Reading an antibody interface on a Heimdallarchaeum NIPSNAP protein

The target, a NIPSNAP domain-containing protein from Heimdallarchaeum (possibly one domain of it): MSKKPGIYYIVMFDWPEEVSSELSKKVREFHELVEKALWIREIVAASGGIGIGATSIWLFWLQDYTDLNKLLRSEEEISKFYHEWTKEMQNVETMVREEVIFV

The starting antibody Fv: VH: EVQLVESGGGLVQPGGSLRLSCAASGYTFPIKFMNWVRQAPGKGLEWVGDIRFSSGTANYNQNFKDRFTISRDKSKNTAYLQMNSLRAEDTAVYYCARPSQERRYSLAFAYWGQGTLVTVSS VL: DIQMTQSPSSLSASVGDRVTITCRASESISSGPLSNLNWFQQKPGKAPKLLIYSASSLQSGVPSRFSGSGSGTDFTLTISSLQPEDFATYYCHQDKLKTSAFGQGTKVEIK

Predicted starting complex, target first:
Amino acid sequence: MSKKPGIYYIVMFDWPEEVSSELSKKVREFHELVEKALWIREIVAASGGIGIGATSIWLFWLQDYTDLNKLLRSEEEISKFYHEWTKEMQNVETMVREEVIFV
Amino acid sequence: EVQLVESGGGLVQPGGSLRLSCAASGYTFPIKFMNWVRQAPGKGLEWVGDIRFSSGTANYNQNFKDRFTISRDKSKNTAYLQMNSLRAEDTAVYYCARPSQERRYSLAFAYWGQGTLVTVSS
Amino acid sequence: DIQMTQSPSSLSASVGDRVTITCRASESISSGPLSNLNWFQQKPGKAPKLLIYSASSLQSGVPSRFSGSGSGTDFTLTISSLQPEDFATYYCHQDKLKTSAFGQGTKVEIK
């Protein structure tokens, strides 16, 4: 079976200085929505570590730009949670990269 | 169409080992999660564990964690259940199952294999 | 681990009856907008069949006489008018992330 290449949507950000229990709960709820949205192939979330720049990264592995629109511009719950999440975070930068498949 | 086919069941003695396979086909994008579920004769359904295909990270029903290992081969779209130190109570039909590709936010198992019988007896 | 308890363990009913099966989780299985409960039907010798997902959503191809309700810890499967093909065993199932558990099952038999 051949694999179809996908796209990676990358969100880099910093947590706000004060993280309430309410914000933490909302972020966990967003994460569960993402994991249960099976058209999202994978999420990789990382934070901290060594280096200069944003302290946190969430990478969404999607099939194509149609799926990116579901995340960014749909009436579904996941899109509403996404925008609430990015509004609460600081220094948000986003990018898209196309998957490279090595044979 | 989505198909799941288990294989590797059979008769094994107590204390023995067996590896089951679940081959998946007919999907339009990569498998995200695959699950193993078993059913002893005359008994209910029991979740064994799951695996995230991308990372190979598995989660287990606590009752099986030390004896059973779930793995996968991404290139073959196949999940495996390695069972060690088998006991008579492990006799069951073993199913693999996966969630639907629908936009609903659910891991409910929409697709099931036919099951493979494992019999543990002397 | 989350314990799932079904009631009753078995019941007898006639064609046309309204049937209600309950499922209780040992802790809340709701998460934000998610109700992490599913219902399955199983006939002897067959793999389970998904009926209801997310507590109340009807799976494609399942007759509308099946419905689900509930939230938090208490959930109900209802068959509004039992048909001959509905005599089977029914399982609730919770699918919170990283965990999964089935209820013990409810056998629906011909009266």
């Amino acid at each position: 079976m051949s694999k179809k290449p996908g796209i990676y949507y990358i969100v880099m950000f910093d947590w706000p200085e004060e993280v309430s229990s309410e914000l933490s709960k909302k972020v966990r709820e967003f994460h569960e929505l993402v994991e249960k949205a099976l058209w999202i192939r994978e999420i990789v979330a990382a934070s901290g570590g060594i280096g200069i720049g944003a302290t946190s990264i969430w990478l969404f592995w999607l099939q194509d730009y149609t799926d990116l629109n579901k995340l960014l511009r749909s009436e579904e719950e996941i899109s509403k949670f996404y925008h609430e999440w990015t509004k609460e975070m600081q220094n948000v930068e986003t990018m898209v990269r196309e998957e490279v498949i090595f044979v | 169409e989505v198909q799941l086919v288990e294989s590797g069941g059979g008769l094994v003695q107590p204390g023995g080992s067996l590896r089951l396979s679940c081959a998946a086909s007919g999907y339009t994008f990569p498998i995200k999660f695959m699950n193993w579920v078993r059913q002893a004769p005359g008994k209910g359904l029991e979740w064994v564990g799951d695996i995230r295909f991308s990372s190979g990270t598995a989660n287990y029903n606590q009752n099986f964690k030390d004896r059973f290992t779930i793995s996968r081969d991404k290139s073959k779209n196949t999940a495996y259940l390695q069972m060690n130190s088998l006991r008579a109570e492990d006799t069951a039909v073993y199913y693999c199952a996966r969630p639907s590709q629908e936009r609903r936010y659910s891991l409910a198992f929409a697709y099931w294999g036919q099951g493979t019988l494992v019999t543990v007896s002397s | 681990d989350i314990q799932m308890t079904q009631s009753p363990s078995s019941l007898s009913a006639s064609v046309g009856d309204r049937v209600t099966i309950t499922c209780r989780a040992s802790e809340s299985i709701s998460s934000g907008p998610l109700s992490n409960l599913n219902w399955f039907q199983q006939k002897p010798g067959k793999a389970p069949k998904l009926l209801i997902y997310s507590a109340s959503s009807l799976q494609s191809g399942v007759p509308s006489r099946f419905s689900g309700s509930g939230s938090g810890t208490d959930f109900t499967l209802t068959i509004s008018s039992l048909q001959p093909e509905d005599f089977a065993t029914y399982y609730c199932h919770q699918d919170k992330l990283k965990t999964s558990a089935f209820g013990q099952g409810t056998k629906v038999e011909i009266k």

The site includes a helical stretch from target E29 to K36, the following loop at A37 to W39, strand residues R41 and E42, and a patch from E76 to F81. HC and LC mark the antibody's heavy and light chains, each numbered sequentially. All structures and changes in binding here are computed, not measured. Each variant is built on the running best, initially the starting Fv.

Variant 1. Problem: Where does HC S100K/Y105F land relative to the running best? Solution: Far below it, by prediction. In CDR-H3, HC S100 only grazes target L38, while HC Y105 packs against target L33, A37 and I78 and hydrogen-bonds to E76 and the I78 backbone. Losing the tyrosine hydroxyl or adding a long cation could be responsible, but the variant yields no reliable model to inspect.

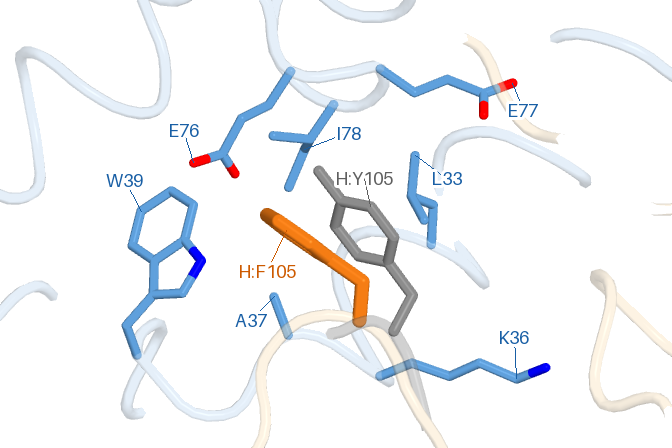
HC Y105F near target L33, A37, E76 and I78, with the old side chain gray, the new one orange and target residues blue. Only one of the repeated predictions is pictured each time, with dashes for its possible hydrogen bonds; a bond that most other predictions lack is treated as absent in the text.

Variant 2. Problem: How does HC R52K/R103E affect recognition of the target? Solution: Predicted recognition improves. In CDR-H2, HC R52 forms a salt bridge with target E35; lysine bridges both E35 and E42. In CDR-H3, HC R103 brushes target E76, and glutamate makes no lasting contact. The second bridge is a plausible gain, though neither mutation is tested alone. Both carry forward.

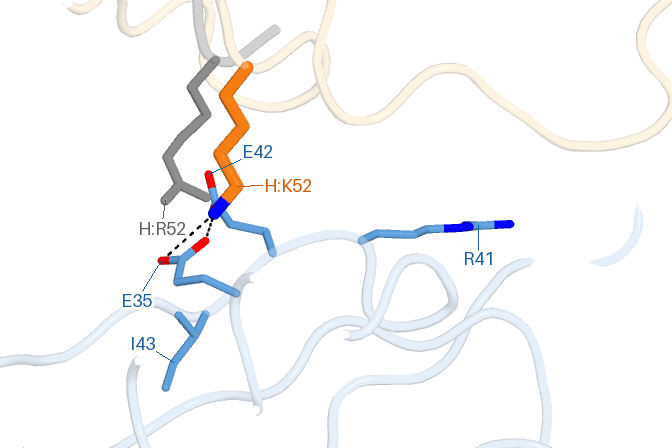
HC R52K with target E35 and E42.

Variant 3. Problem: Does HC P30D leave binding unchanged? Solution: No, predicted binding goes up. The CDR-H1 proline has no stable contact in the running best, whereas aspartate pairs with target K3. HC E103 also settles against target A37 and L38, hydrogen-bonding to the L38 backbone. Either change may contribute, and the mutation is kept.

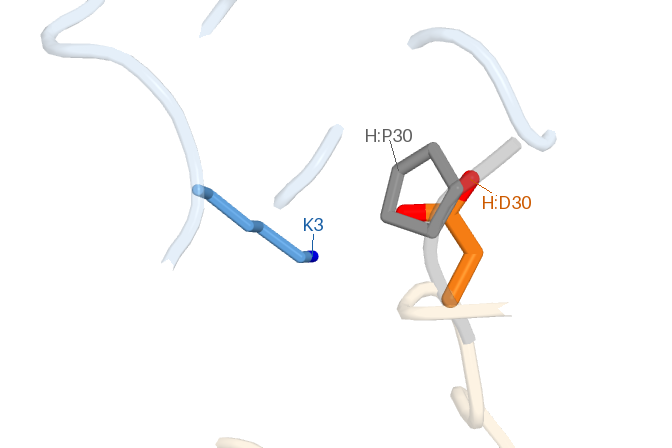
HC P30D with target K3.

Variant 4. Problem: HC F33R/S54D and the running best bind about equally: true or false? Solution: True, as modelled. In CDR-H1, HC F33 hardly reaches target E35; arginine hydrogen-bonds to its backbone and packs against L38. In CDR-H2, position 54 trades a hydrogen bond with target E42 for a salt bridge with R41. Losses may offset these gains: HC D30 releases target K3, and HC K32 loses backbone hydrogen bonds and sits near the like-charged target R41. The pair is set aside.

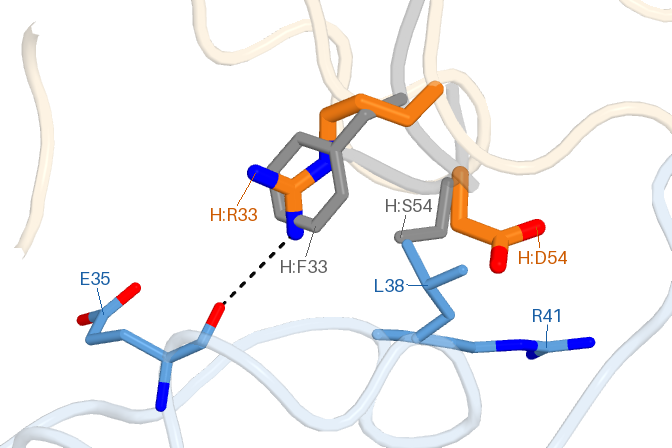
HC F33R/S54D with target E35, L38 and R41, the old binder laid onto the new pose.

Variant 5. Problem: How does HC K52L with LC L34K alter the interaction? Solution: The predicted interaction is greatly diminished. Leucine at HC 52 rests against target E35 and K36 but cannot form the two salt bridges. In CDR-L1, LC L34 packs against target E32 and L33, while lysine finds no steady partner. The antibody adopts a different pose, perhaps because two anchors go at once.

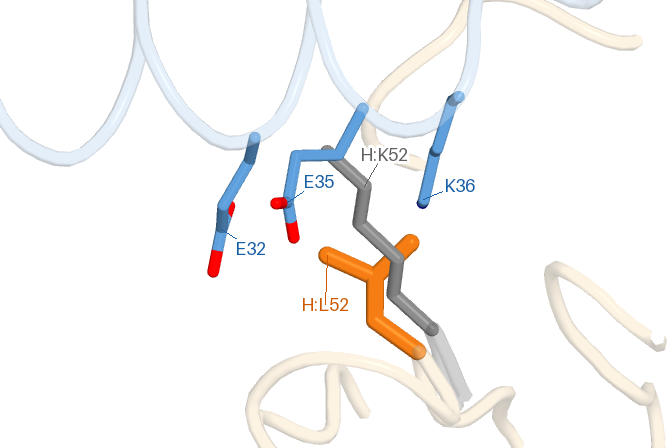
HC K52L with target E32, E35 and K36, the old binder laid onto the new pose.

Variant 6. Problem: Does HC F33R alone affect binding? Solution: It seems to: predicted binding weakens sharply. Arginine turns a glancing contact with target E35 into a salt bridge, but HC E103 loses its hold on target A37 and L38. Comparison with variant 4 shows that this arginine fares much better alongside HC D54, possibly because the acid balances its charge.

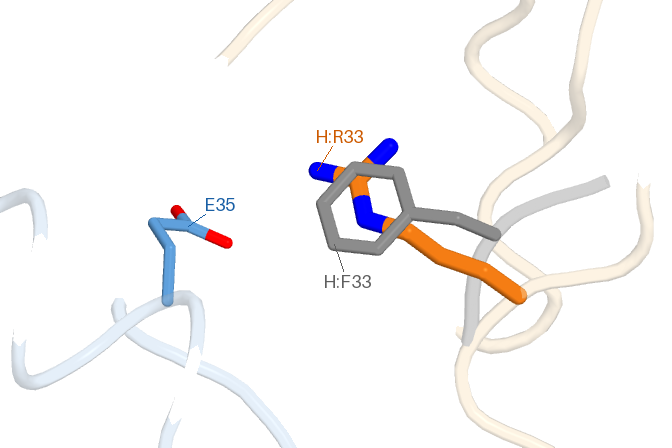
HC F33R with target E35.

Variant 7. Problem: Where does HC F29E/E103L with LC N36E land relative to the running best? Solution: Below it, in the prediction. HC 29, in CDR-H1, has no stable contact either way. Leucine at HC 103 gives up packing against target A37, L38 and W39, plus the backbone hydrogen bond. In CDR-L1, LC 36 exchanges hydrogen bonds to target E32 and K36 for a salt bridge with K36. The lost loop contacts may matter, but the three effects cannot be separated.

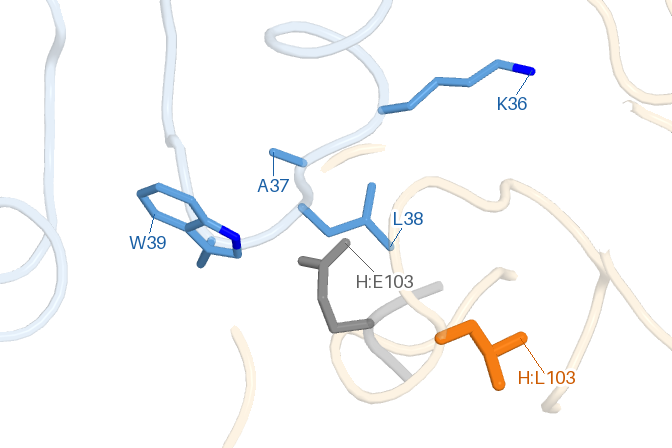
HC E103L with target A37, L38 and W39.

Variant 8. Problem: What does HC L107Y with LC S31K/P33L do to recognition? Solution: Modelled recognition suffers badly. Tyrosine extends this CDR-H3 contact from target K36 to A37 and L38. In CDR-L1, LC 31 loses its hydrogen bond to target E32, and LC 33 keeps target L33 but loses E77 and F81, gaining a backbone hydrogen bond to K36. The pose shifts and HC E103 loses contacts. The rigid proline may help shape the light-chain loop.

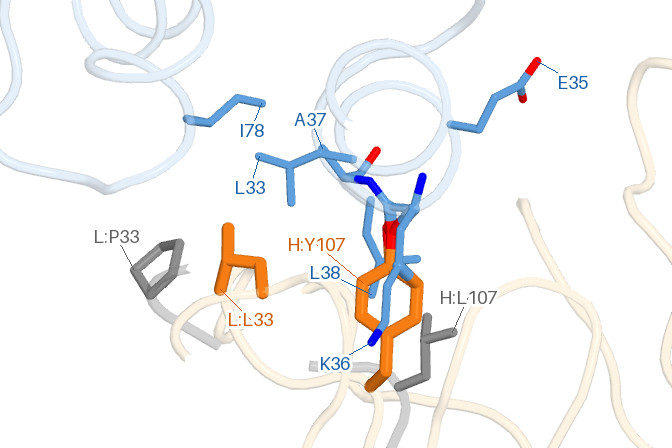
LC P33L and HC L107Y with target L33, K36, A37 and L38, the old binder laid onto the new pose.

Variant 9. Problem: Does HC Y105L leave binding unchanged? Solution: No, predicted binding goes down. Leucine still packs against target L33 and A37, but loses K36, I78 and the hydrogen bonds to W39 and E76. This single mutation suggests that the pocket suits a long ring with a polar tip.

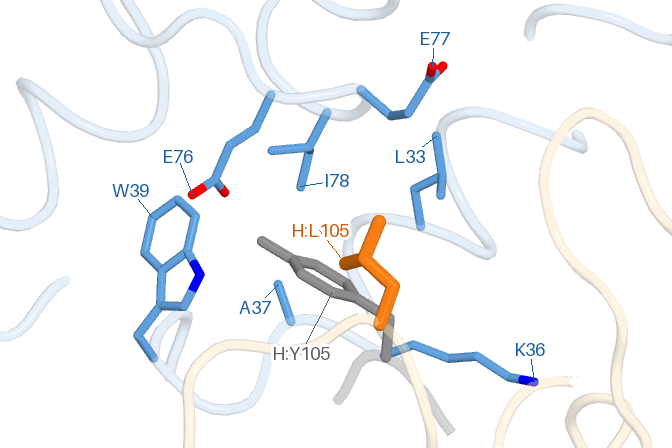
HC Y105L with target L33, K36, A37, W39, E76 and I78.

Variant 10. Problem: HC E103N with LC L34F binds about as well as the running best: true or false? Solution: False; it is predicted to bind worse. Asparagine, shorter and neutral, holds none of the glutamate's contacts with target A37 to W39. Phenylalanine keeps target L33 but loses E32, and HC Y105 loses its bond to target W39. Either mutation could explain the decline.

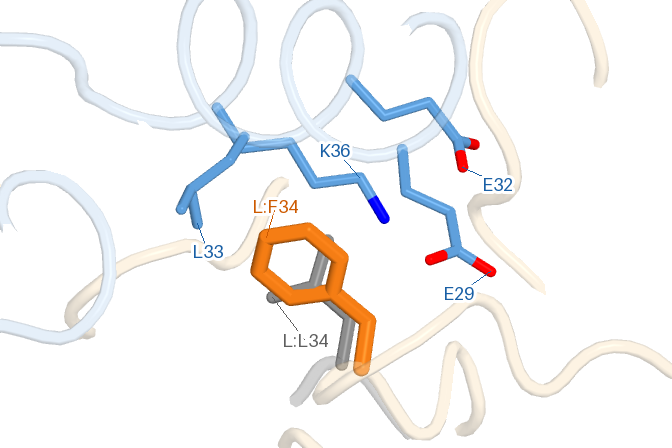
LC L34F with target E32 and L33.

Variant 11. Problem: How does HC D30W/K52Y alter the interaction? Solution: The computed interaction is diminished. Tryptophan packs against target K3, R41 and W61 and hydrogen-bonds to the R41 backbone. Tyrosine packs against target E35 and E42 and hydrogen-bonds to E35. However, the salt bridges at both positions disappear, and HC E103 loses contacts. Added aromatic surface apparently does not compensate.

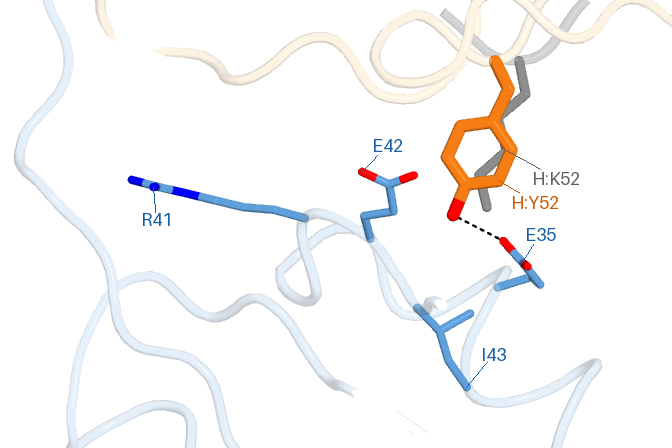
HC K52Y with target E35 and E42.

Variant 12. Problem: Does HC F29P/S100V affect binding? Solution: It seems to: predicted binding weakens. Proline only skims target K3, where phenylalanine had no steady contact, and valine grazes target L38 as serine did. These contacts explain little. HC E103 loses target A37 and L38, hinting at an indirect effect on loop shape.

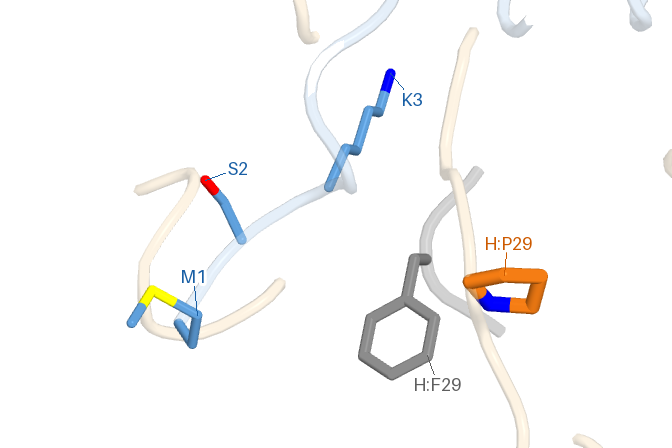
HC F29P with target M1, S2 and K3.

Variant 13. Problem: Where does HC S106Y land relative to the running best? Solution: Far below it, as modelled. This CDR-H3 serine scarcely meets target K36. Tyrosine packs against target K36 and L38 and forms a backbone hydrogen bond with K36. HC R104 now bonds to the target L38 backbone, while HC E103 lets go. The bulky ring probably rearranges the loop unfavorably.

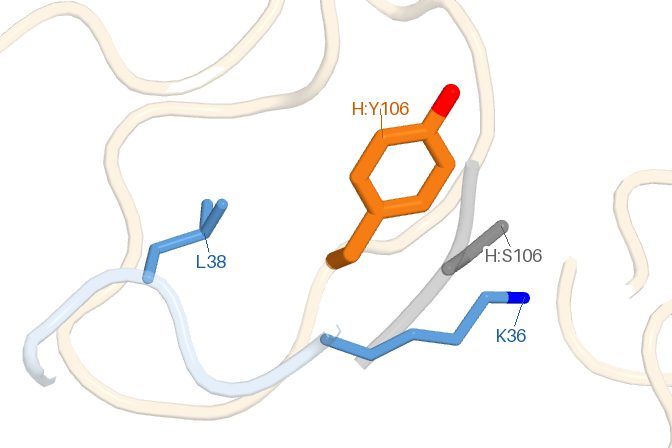
HC S106Y with target K36 and L38.

Variant 14. Problem: How does HC F33R/S54D/S100D affect recognition? Solution: Predicted recognition improves. As in variant 4, HC R33 engages the target E35 backbone and L38, and HC D54 leaves target E42 to bridge R41. HC S55 picks up target E42, while HC K32 loses backbone bonds. Only HC S100D distinguishes this from variant 4, so it makes the difference in this setting. Yet aspartate, like serine, merely grazes target L38, so direct contact does not explain the gain. All three carry forward.

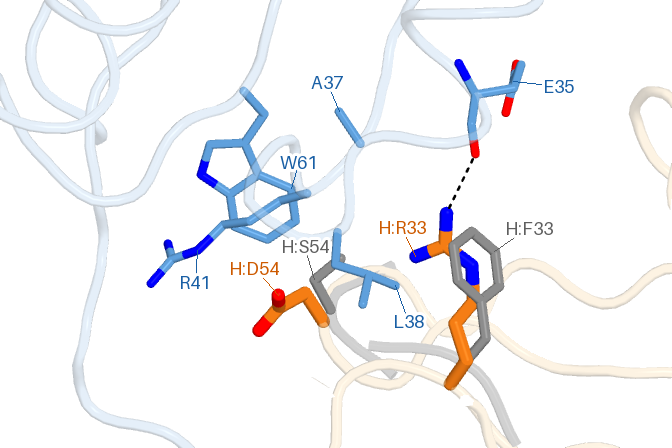
HC F33R/S54D with target E35, L38 and R41, the old binder laid onto the new pose.

Variant 15. Problem: Does HC K52L/D54L with LC S31D leave binding unchanged? Solution: No, predicted binding drops steeply. The leucines remove the charges that pair with target E35, E42 and R41. Aspartate replaces a serine hydrogen-bonded to target E32, where it could be repelled. No dependable pose emerges, so these explanations remain inferences.

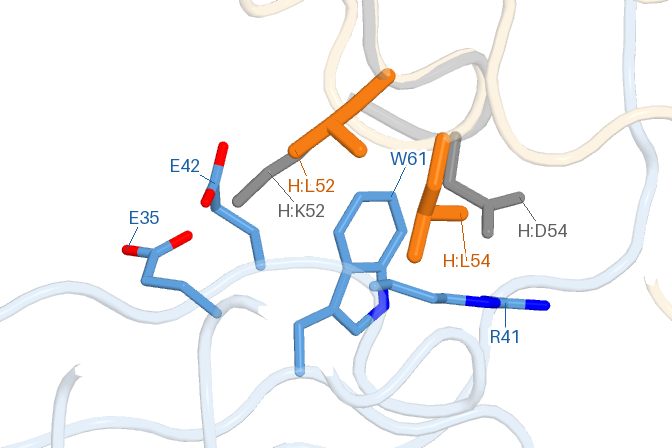
HC K52L/D54L with target E35, R41 and E42, the variant laid onto the earlier design's pose.

The overall best is variant 14, carrying HC P30D/F33R/R52K/S54D/S100D/R103E. It has a confidently modelled interface and is predicted to bind far better than the start.

Its sequence: VH: EVQLVESGGGLVQPGGSLRLSCAASGYTFDIKRMNWVRQAPGKGLEWVGDIKFDSGTANYNQNFKDRFTISRDKSKNTAYLQMNSLRAEDTAVYYCARPDQEERYSLAFAYWGQGTLVTVSS VL: DIQMTQSPSSLSASVGDRVTITCRASESISSGPLSNLNWFQQKPGKAPKLLIYSASSLQSGVPSRFSGSGSGTDFTLTISSLQPEDFATYYCHQDKLKTSAFGQGTKVEIK

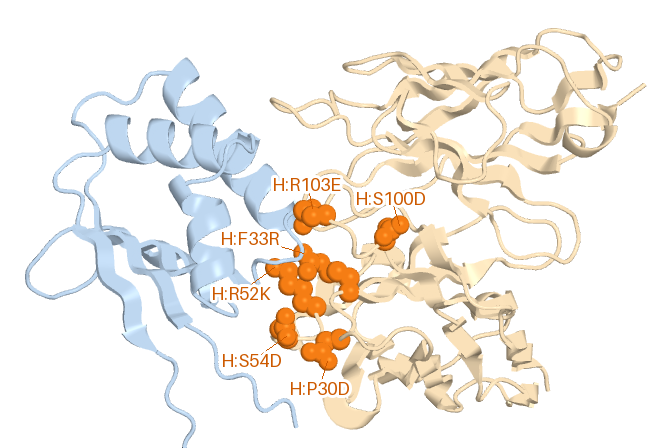
The final complex, target pale blue and binder pale orange, with side chains that differ from the start as orange spheres.

What does this target want? The predictions favor complementary charges in CDR-H2: lysine at HC 52 for target E35 and E42, and aspartate at HC 54 for target R41. Arginine at HC 33 is favored only in company with HC D54 and D100. Aspartate at HC 30 helps when introduced, although its bridge to target K3 is absent from the final model.

In CDR-H3, the predictions favor tyrosine at HC 105, combining packing with hydrogen bonds, and glutamate at HC 103 against target A37 to W39. The light chain retains a small polar S31 for target E32, nonpolar P33 and L34 around target L33, and N36 and D95 for target K36, though none is tested alone.

The predictions discourage bulk at HC 106, leucine at HC 105, and combinations that replace the CDR-H2 charges with uncharged side chains. A new contact is a poor guide on its own, since several variants gain one while loosening the hold of HC E103 on the target loop.